Nanobody edits against a Rieske protein

The target is a Rieske (2Fe-2S) protein from Actinomycetota, possibly a single domain of it. The binding site spans a helix, several strands and neighbouring loops, mixing acidic and hydrophobic side chains.

Target sequence: MTWHDAGAVSQLESEGRVVTRVAGREIGVVRGPDGELHGIRNRCPHHGGPLCFGTVRERLVGNPGRYEPSGRLVLHCPWHGWEFDLASGVCVDEPTMRAAVYAVRIEDGRVFVDA

Starting nanobody: QVQLQESGGGLVQPGGSLRLSCAASGDTSSIYIMGWYRQAPGHQRELVAVKTLFDFTNYTESVKGRFTISRDNARKMVYLQMNSLKPEDTAVYYCNAKDLRRYRAGNRAEKYWGQGTQVTVSS

Predicted complex (target, then binder):
């Protein structure tokens, strides 16, 4: 079993994220606007920034004046603003950069990551 | 498996109200997130409201203050109270449930959808 306790669901729901050290790595669990949970390493592959403290938002599609929601959630690294697909960890504008992603589950009021 | 069935849609005048209901059946004990999405012709399906088993609730900006999501866990129901309806709210509304105790490859929770209920706001 590779599941590790990453913190309380109550903290995650109130703060939108929990970050903890798991198996020698700093891993965050980040909540999207739809309530879905995403496990992602707290290390931006660009220069090591604290990725999990970045902003979650939905990318828009279309043209100026006619933008629409895309359904695609991204996490913006707070250091240099690179965008990472929240589900895959792939950098939007540089697909060779990828943040590690992890499976997440909830049990008995606790959040677990598979690391 | 979880099955979801919406009801309560219909035709209403601008400024009116509707209450959508969604009944969940099957193996519902593992459902963490329930919510409502909507899709208008020519548009992508969008989140309207979501409520977790605990305290997280969220709404898309255009419905804040007008719509209220609620859950009755004993009856396995989720509701969407829609007040001050506008023509822009016209869409098919879908109930959604997500199971976050089981994960699939690619970090995806199991998701379940209803068949949808039409809401039409027109004079």
């Amino acid at each position: 079993m590779t599941w590790h306790d990453a913190g309380a669901v109550s903290q995650l729901e109130s703060e939108g994220r929990v970050v903890t050290r798991v198996a020698g790595r700093e891993i965050g669990v980040v909540r999207g606007p739809d309530g879905e949970l995403h496990g992602i390493r707290n290390r931006c592959p660009h220069h090591g920034g604290p990725l999990c403290f970045g902003t979650v938002r939905e990318r828009l599609v279309g043209n100026p004046g006619r933008y629409e929601p895309s359904g695609r959630l991204v996490l913006h690294c707070p250091w240099h603003g690179w965008e990472f697909d929240l589900a895959s960890g792939v950098c939007v504008d540089e697909p060779t950069m990828r943040a590690a992603v992890y499976a997440v589950r909830i049990e008995d009021g606790r959040v677990f990551v598979d690391a | 498996q979880v099955q979801l069935q919406e009801s309560g849609g219909g035709l209403v005048q601008p400024g009116g109200s509707l209450r959508l209901s969604c009944a969940a059946s099957g193996d519902t004990s593992s459902i963490y997130i329930m919510g409502w999405y909507r899709q208008a012709p020519g548009h992508q399906r969008e989140l309207v409201a979501v409520k977790t088993l605990f305290d997280f609730t969220n709404y898309t900006e255009s419905v804040k203050g007008r719509f209220t999501i609620s859950r009755d866990n004993a009856r396995k129901m989720v509701y969407l109270q829609m007040n001050s309806l506008k023509p822009e709210d016209t869409a098919v509304y879908y109930c959604n449930a997500k199971d976050l105790r089981r994960y699939r490859a690619g970090n995806r929770a199991e998701k379940y959808w209803g068949q949808g209920t039409q809401v039409t706001v027109s004079s």

Every structure and outcome here is computed, and none has been tested experimentally. Numbering is sequential along each chain, without an antibody scheme. Residues belong to the nanobody unless labelled as the target's. Each candidate is built from and compared with the reference, the best design so far.

1. Thr52 in CDR2 hydrogen-bonds to target Glu13. Is Thr52Pro likely to reinforce the interaction? Prediction: No, it is likely to undermine it severely. No reliable binding arrangement emerges. Proline lacks the hydroxyl that can bond to glutamate and may also distort the loop.

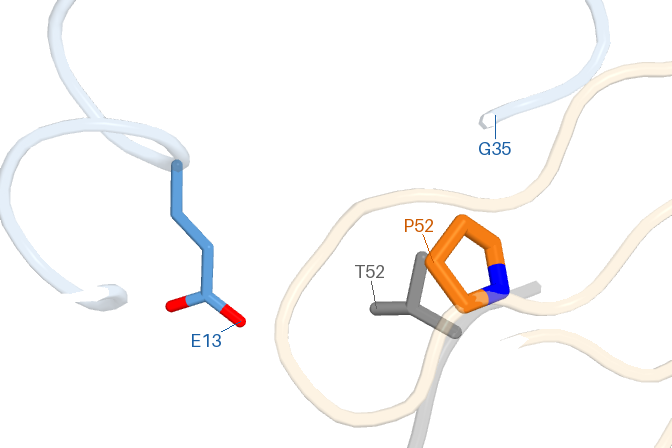
Thr52Pro near target Glu13 and Gly35, with the old side chain gray, the new one orange and target residues blue. Throughout, dashed lines are the polar contacts of just the one model drawn; the description keeps to bonds found in a majority of the models.

2. Tyr32 hydrogen-bonds to target Glu13 and touches target Ile106. Phe54 rests against target Val9 and Glu13, and Phe56 against target Glu13, Arg31 and Gly35. Do Tyr32Ile, Phe54Asn and Phe56Asn tighten or loosen the modelled complex? Prediction: They loosen it greatly. The nanobody's placement becomes uncertain, plausibly because so much aromatic surface disappears at once.

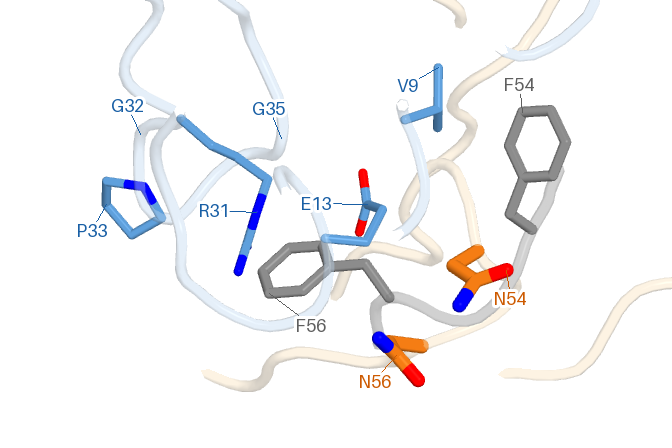
Phe54Asn and Phe56Asn near target Val9, Glu13 and Arg31.

3. Besides its packing, Phe56 makes a backbone hydrogen bond to target Glu13. How does predicted affinity change with Phe56Gln alone? Prediction: It falls sharply. No dependable complex forms, suggesting that a flexible, polar side chain cannot replace the ring.

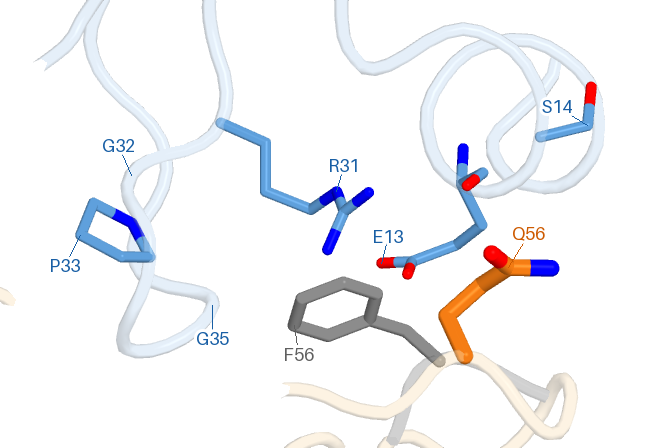
Phe56Gln near target Glu13, Arg31 and Gly35.

4. Leu100 in CDR3 leans on target Leu37. Would Leu100Gly compromise the nanobody's hold? Prediction: Unlikely; the hold is expected to tighten greatly. Gly100 forms a backbone-to-backbone hydrogen bond with target Ile106, while Tyr32 reaches target Val9 and Phe54 reaches target Gly109. Removing the side chain probably lets the loop approach the target strand. This candidate becomes the reference.

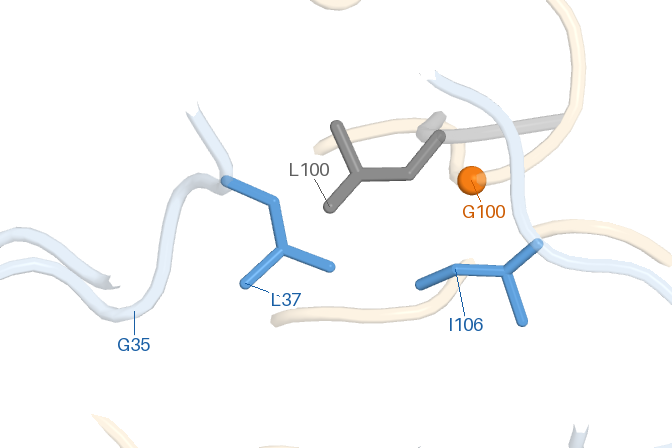
Leu100Gly near target Leu37 and Ile106.

5. Asp55 grazes target Glu13, Asn107 grazes target Val101, Tyr102 and Ala103, and Phe56 sits as before. Does the Asp55Gly, Phe56Trp and Asn107Gly candidate retain less affinity than the reference? Prediction: No, computed affinity is about the same. Trp56 adds target Pro33 but loses the backbone bond, Lys111 gains a salt bridge to target Glu36, and the glycines make little contact. Gains and losses may cancel, and the reference stays.

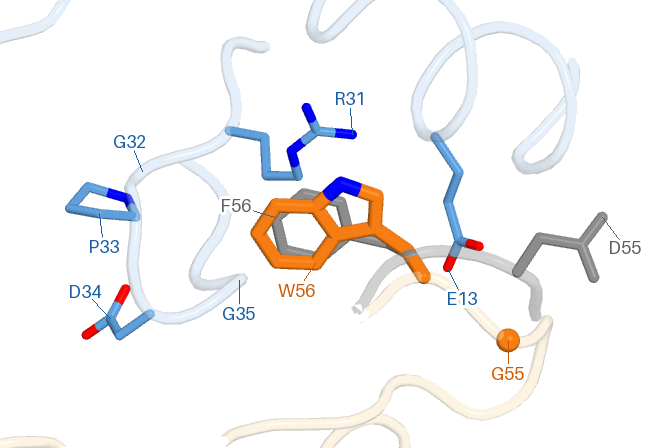
Phe56Trp and Asp55Gly near target Glu13, Arg31 and Pro33.

6. Val50 touches target Asp34, Phe54 covers target Val9, Glu13 and Gly109, and the Ala109 backbone bonds to target Glu36. Are Val50Asn, Phe54Met and Ala109Pro likely to reinforce the interaction? Prediction: No, it is likely much weakened. The nanobody cannot be placed reliably. Proline's missing amide hydrogen could contribute, but so could either other edit.

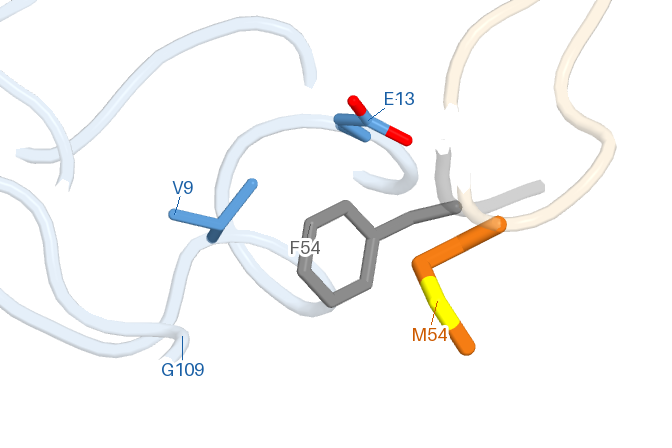
Phe54Met, overlaid on the reference, near target Val9, Glu13 and Gly109.

7. Phe56 still lies against target Glu13, Arg31 and Gly35, Tyr103 meets target Val104 and Arg105, and Arg108 skims target Glu36 and Ala87. Do Phe56Trp, Tyr103Phe and Arg108Gly tighten or loosen the modelled complex? Prediction: They tighten it. Trp56 reaches target Pro33 and keeps its backbone bond. Phe103 contacts target Glu36, Leu37 and Val104, pairing backbones with the last. Arg102 forms a salt bridge with target Asp114, and Gly106 pairs backbones with target Ala87, although Tyr32 leaves target Val9 and Phe54 leaves target Gly109. CDR3 may be seated better. All three edits carry forward.

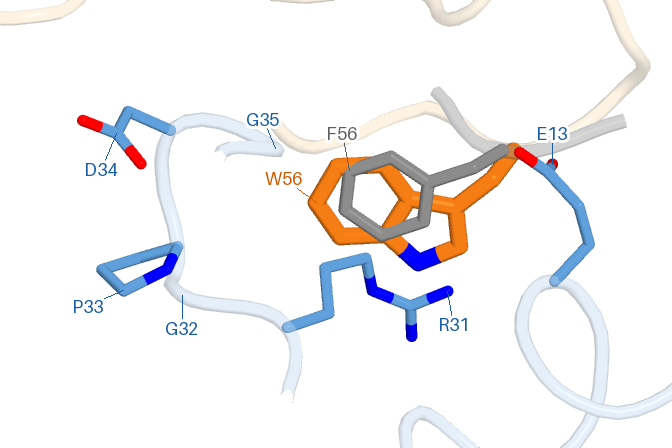
Phe56Trp near target Glu13, Arg31, Pro33 and Gly35.

8. Ile33 touches target Gly35 and Glu36, Arg102 pairs with target Asp114, and Ala105 meets target Val101 and Tyr102. How does predicted affinity respond to Ile33Val, Arg102Leu and Ala105Pro? Prediction: It rises. Val33 keeps target Gly35, Leu102 settles against target Trp3, Pro105 adds target Ala103, and the Asp55 backbone bonds to target Glu13. Hydrophobic contact and a stiffer loop may outweigh the lost salt bridge. This candidate becomes the reference.

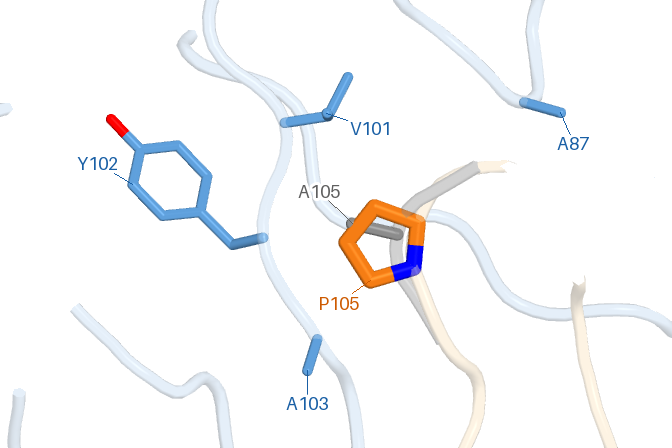
Ala105Pro near target Val101, Tyr102 and Ala103.

9. Phe103 lies against target Glu36, Leu37 and Val104. Would Phe103Ile compromise the hold? Prediction: Unlikely; the modelled hold stays about the same. Isoleucine keeps target Leu37, Val104 and the backbone bond, so a ring seems optional here. Elsewhere, Phe54 gains a hydrogen bond to target Glu13 as Tyr32 loses its own. The edit is not kept.

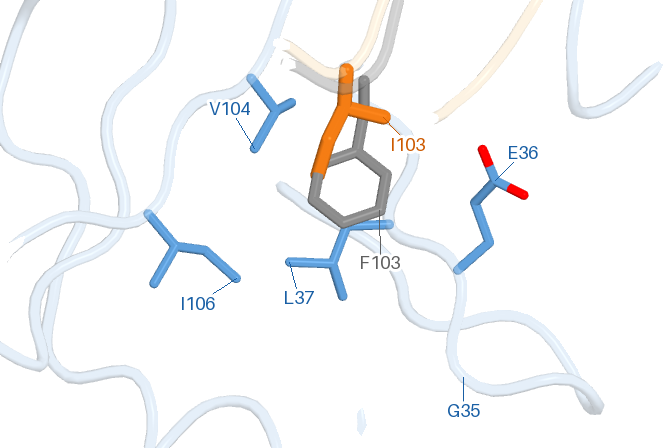
Phe103Ile near target Glu36, Leu37 and Val104.

10. Gly100 pairs backbones with target Ile106. Is Gly100Pro likely to reinforce the interaction? Prediction: No, it is likely to undermine it. Proline keeps the bond and adds packing against target Ile106, so the contacts do not explain the decline. Glycine's small size or backbone freedom may matter.

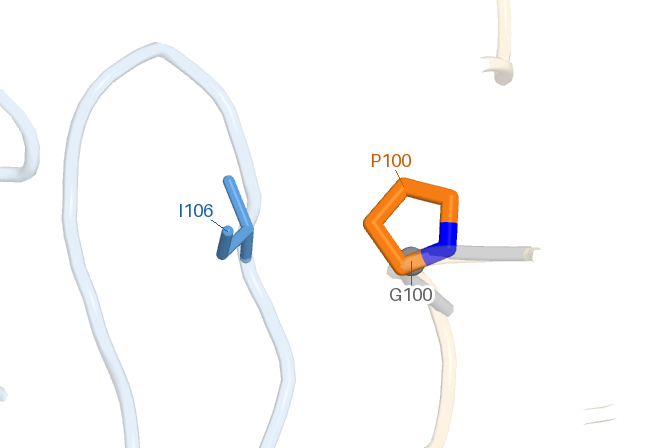
Gly100Pro beside target Ile106.

11. Lys98 bonds to the backbone of target Asp34. It and Phe103 touch target Glu36, which Gly108 only brushes. Does the Lys98Arg, Phe103Ile and Gly108Asn candidate retain less affinity than the reference? Prediction: Yes, it is computed to retain less. Arg98 forms salt bridges with target Asp34 and Glu36, and Asn108 touches the latter. However, Lys111 loses its bridge, and Tyr32 and Asp55 lose their bonds to target Glu13. Since Phe103Ile alone is neutral, the other edits or the combination are probably responsible.

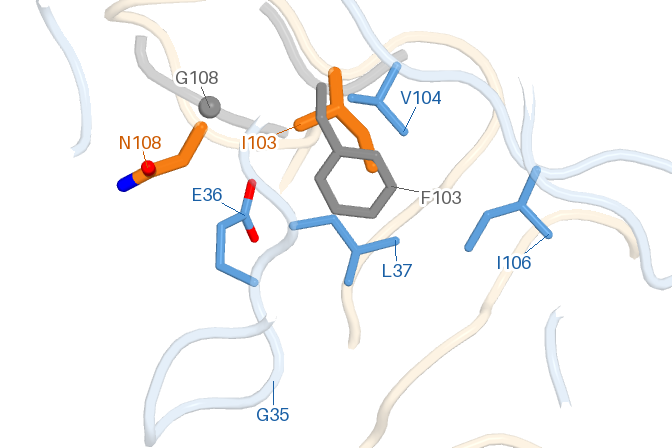
Phe103Ile and Gly108Asn near target Glu36, Leu37 and Val104.

12. Tyr32 engages target Glu13 and Ile106, while Phe103 and the Ala109 backbone both meet target Glu36. Do Tyr32Arg, Phe103Tyr and Ala109Ser tighten or loosen the modelled complex? Prediction: They loosen it. Tyr103 preserves the old contacts and Ser109 adds a bond to target Glu36, but Arg32 merely grazes target Ile106, whose backbone bond shifts from Gly100 to Arg101. Losing the Tyr32 and Asp55 bonds to target Glu13 may explain the cost.

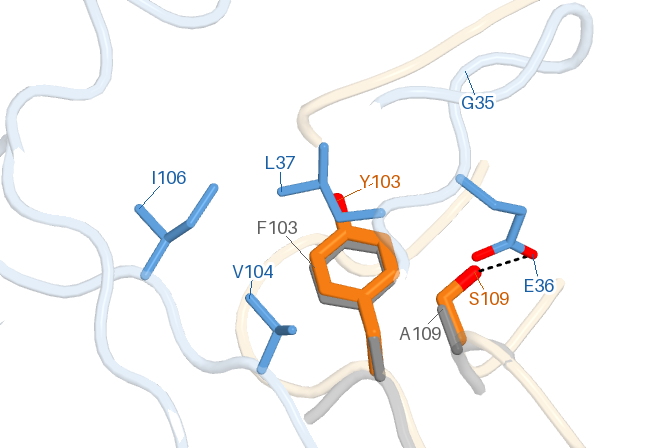
Phe103Tyr and Ala109Ser near target Glu36, Leu37 and Val104.

13. Val50 touches target Asp34, Gly100 bonds to target Ile106, and Phe103 covers target Glu36, Leu37 and Val104. What happens to predicted affinity with Val50Asn, Gly100Leu and Phe103Trp? Prediction: It falls steeply. No trustworthy arrangement appears. Restoring leucine undoes a favorable edit, though Val50Asn, shared with candidate 6, and the bulkier Trp103 are also suspects.

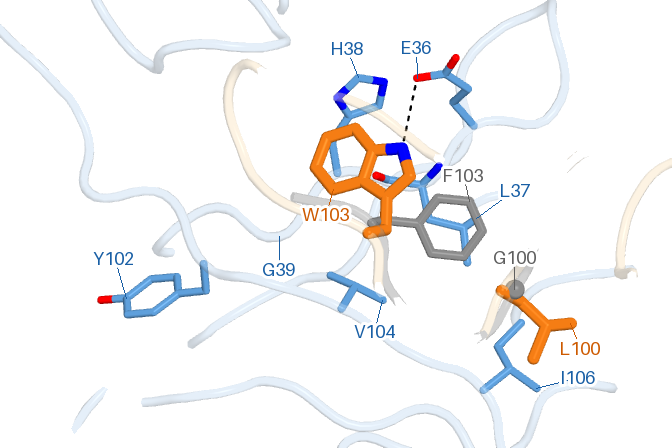
Phe103Trp and Gly100Leu near target Leu37, Val104 and Ile106.

14. Asn58 bonds to the backbone of target Pro33, Gly100 to that of target Ile106, and Arg101 skims target Val104 and Arg105. Would Asn58Tyr, Gly100Trp and Arg101Leu compromise the hold? Prediction: Yes, it is expected to weaken greatly. Tyr58 trades its bond for packing, Trp100 keeps its bond, and Leu101 makes little contact. Asp55 and Trp56 lose their backbone bonds to target Glu13, suggesting that added bulk displaces CDR2.

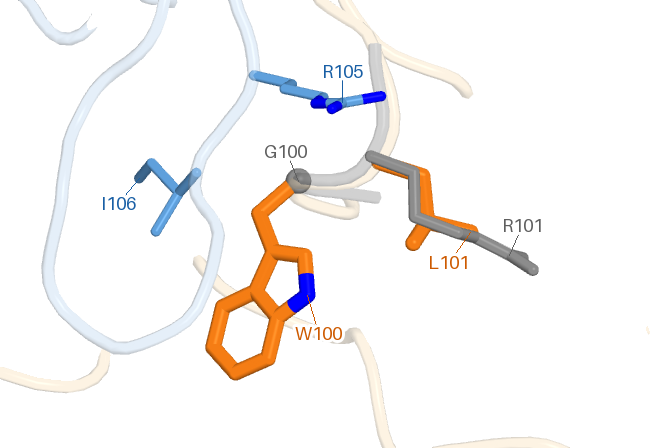
Gly100Trp and Arg101Leu near target Arg105 and Ile106.

15. Thr57 has no lasting contact with the target. Does the Thr57Ala candidate retain less affinity than the reference? Prediction: No, computed affinity is about the same. Ala57 also stays out of contact, which probably explains the tolerance. Arg101 gains a backbone bond to target Arg105 without evident benefit, and the reference stays.

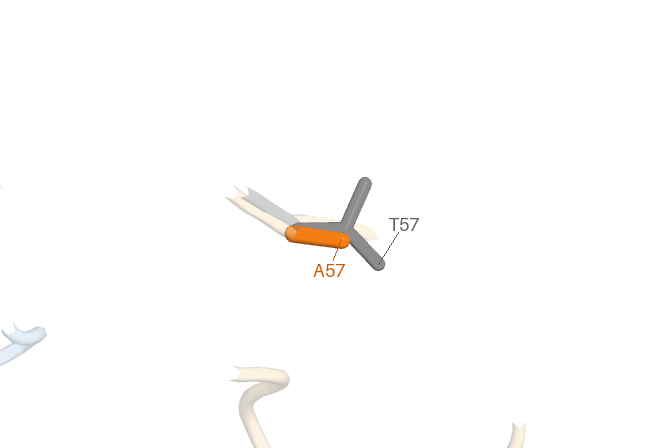
Thr57Ala, with no target residue near enough to draw.

16. Trp56 covers target Arg31, Pro33 and Gly35, Gly106 pairs backbones with target Ala87, and Lys111 bridges to target Glu36. Are Trp56Val, Gly106Phe and Lys111Gly likely to reinforce the interaction? Prediction: No, it is likely weakened. Phe106 adds contact with target Ser88, but Val56 reaches only target Glu13 and Arg31. The salt bridge disappears, as do the backbone bonds from positions 55 and 56. These losses probably outweigh the gain.

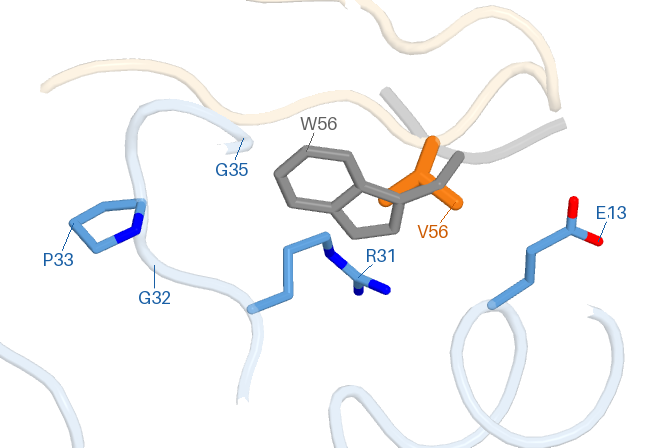
Trp56Val near target Glu13, Arg31, Pro33 and Gly35.

The best design overall is candidate 8, predicted to bind far better than the start, with a confidently modelled interface. It carries Ile33Val, Phe56Trp, Leu100Gly, Arg102Leu, Tyr103Phe, Ala105Pro and Arg108Gly.

Final nanobody: QVQLQESGGGLVQPGGSLRLSCAASGDTSSIYVMGWYRQAPGHQRELVAVKTLFDWTNYTESVKGRFTISRDNARKMVYLQMNSLKPEDTAVYYCNAKDGRLFRPGNGAEKYWGQGTQVTVSS

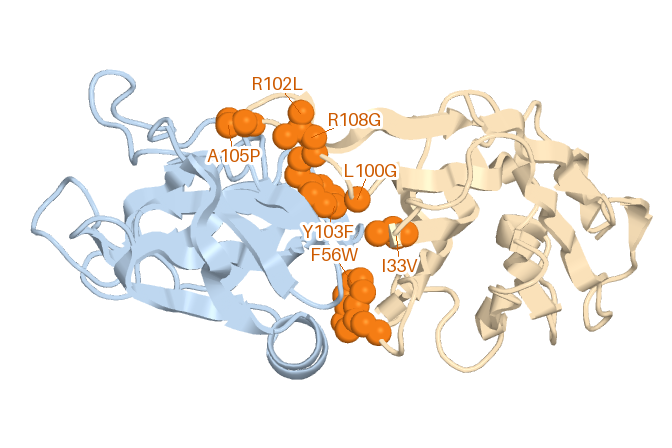
The whole final complex, with the target pale blue, the nanobody pale orange and side chains that differ from the start as orange spheres.

In CDR3, the predictions most clearly favor glycine at 100, pairing backbones with target Ile106. They also favor a hydrophobic residue at 103, phenylalanine or isoleucine, against target Leu37 and Val104. Leu102 and Pro105 extend the nonpolar contact, though their benefit appears only in combination with Val33.

Around target Glu13 and the target's Arg31 to Gly35 stretch, the predictions favor hydrogen-bonding Thr52 and an aromatic ring at 56. Grouped edits give weaker support for keeping aromatic Tyr32 and Phe54, nonpolar Val50, polar Asn58, and Lys98 and Lys111 beside target Glu36. The predictions argue against proline at 52 or 100, bulk at 100, polar amides at 56, and new contacts that come at the expense of the hydrogen bonds to target Glu13.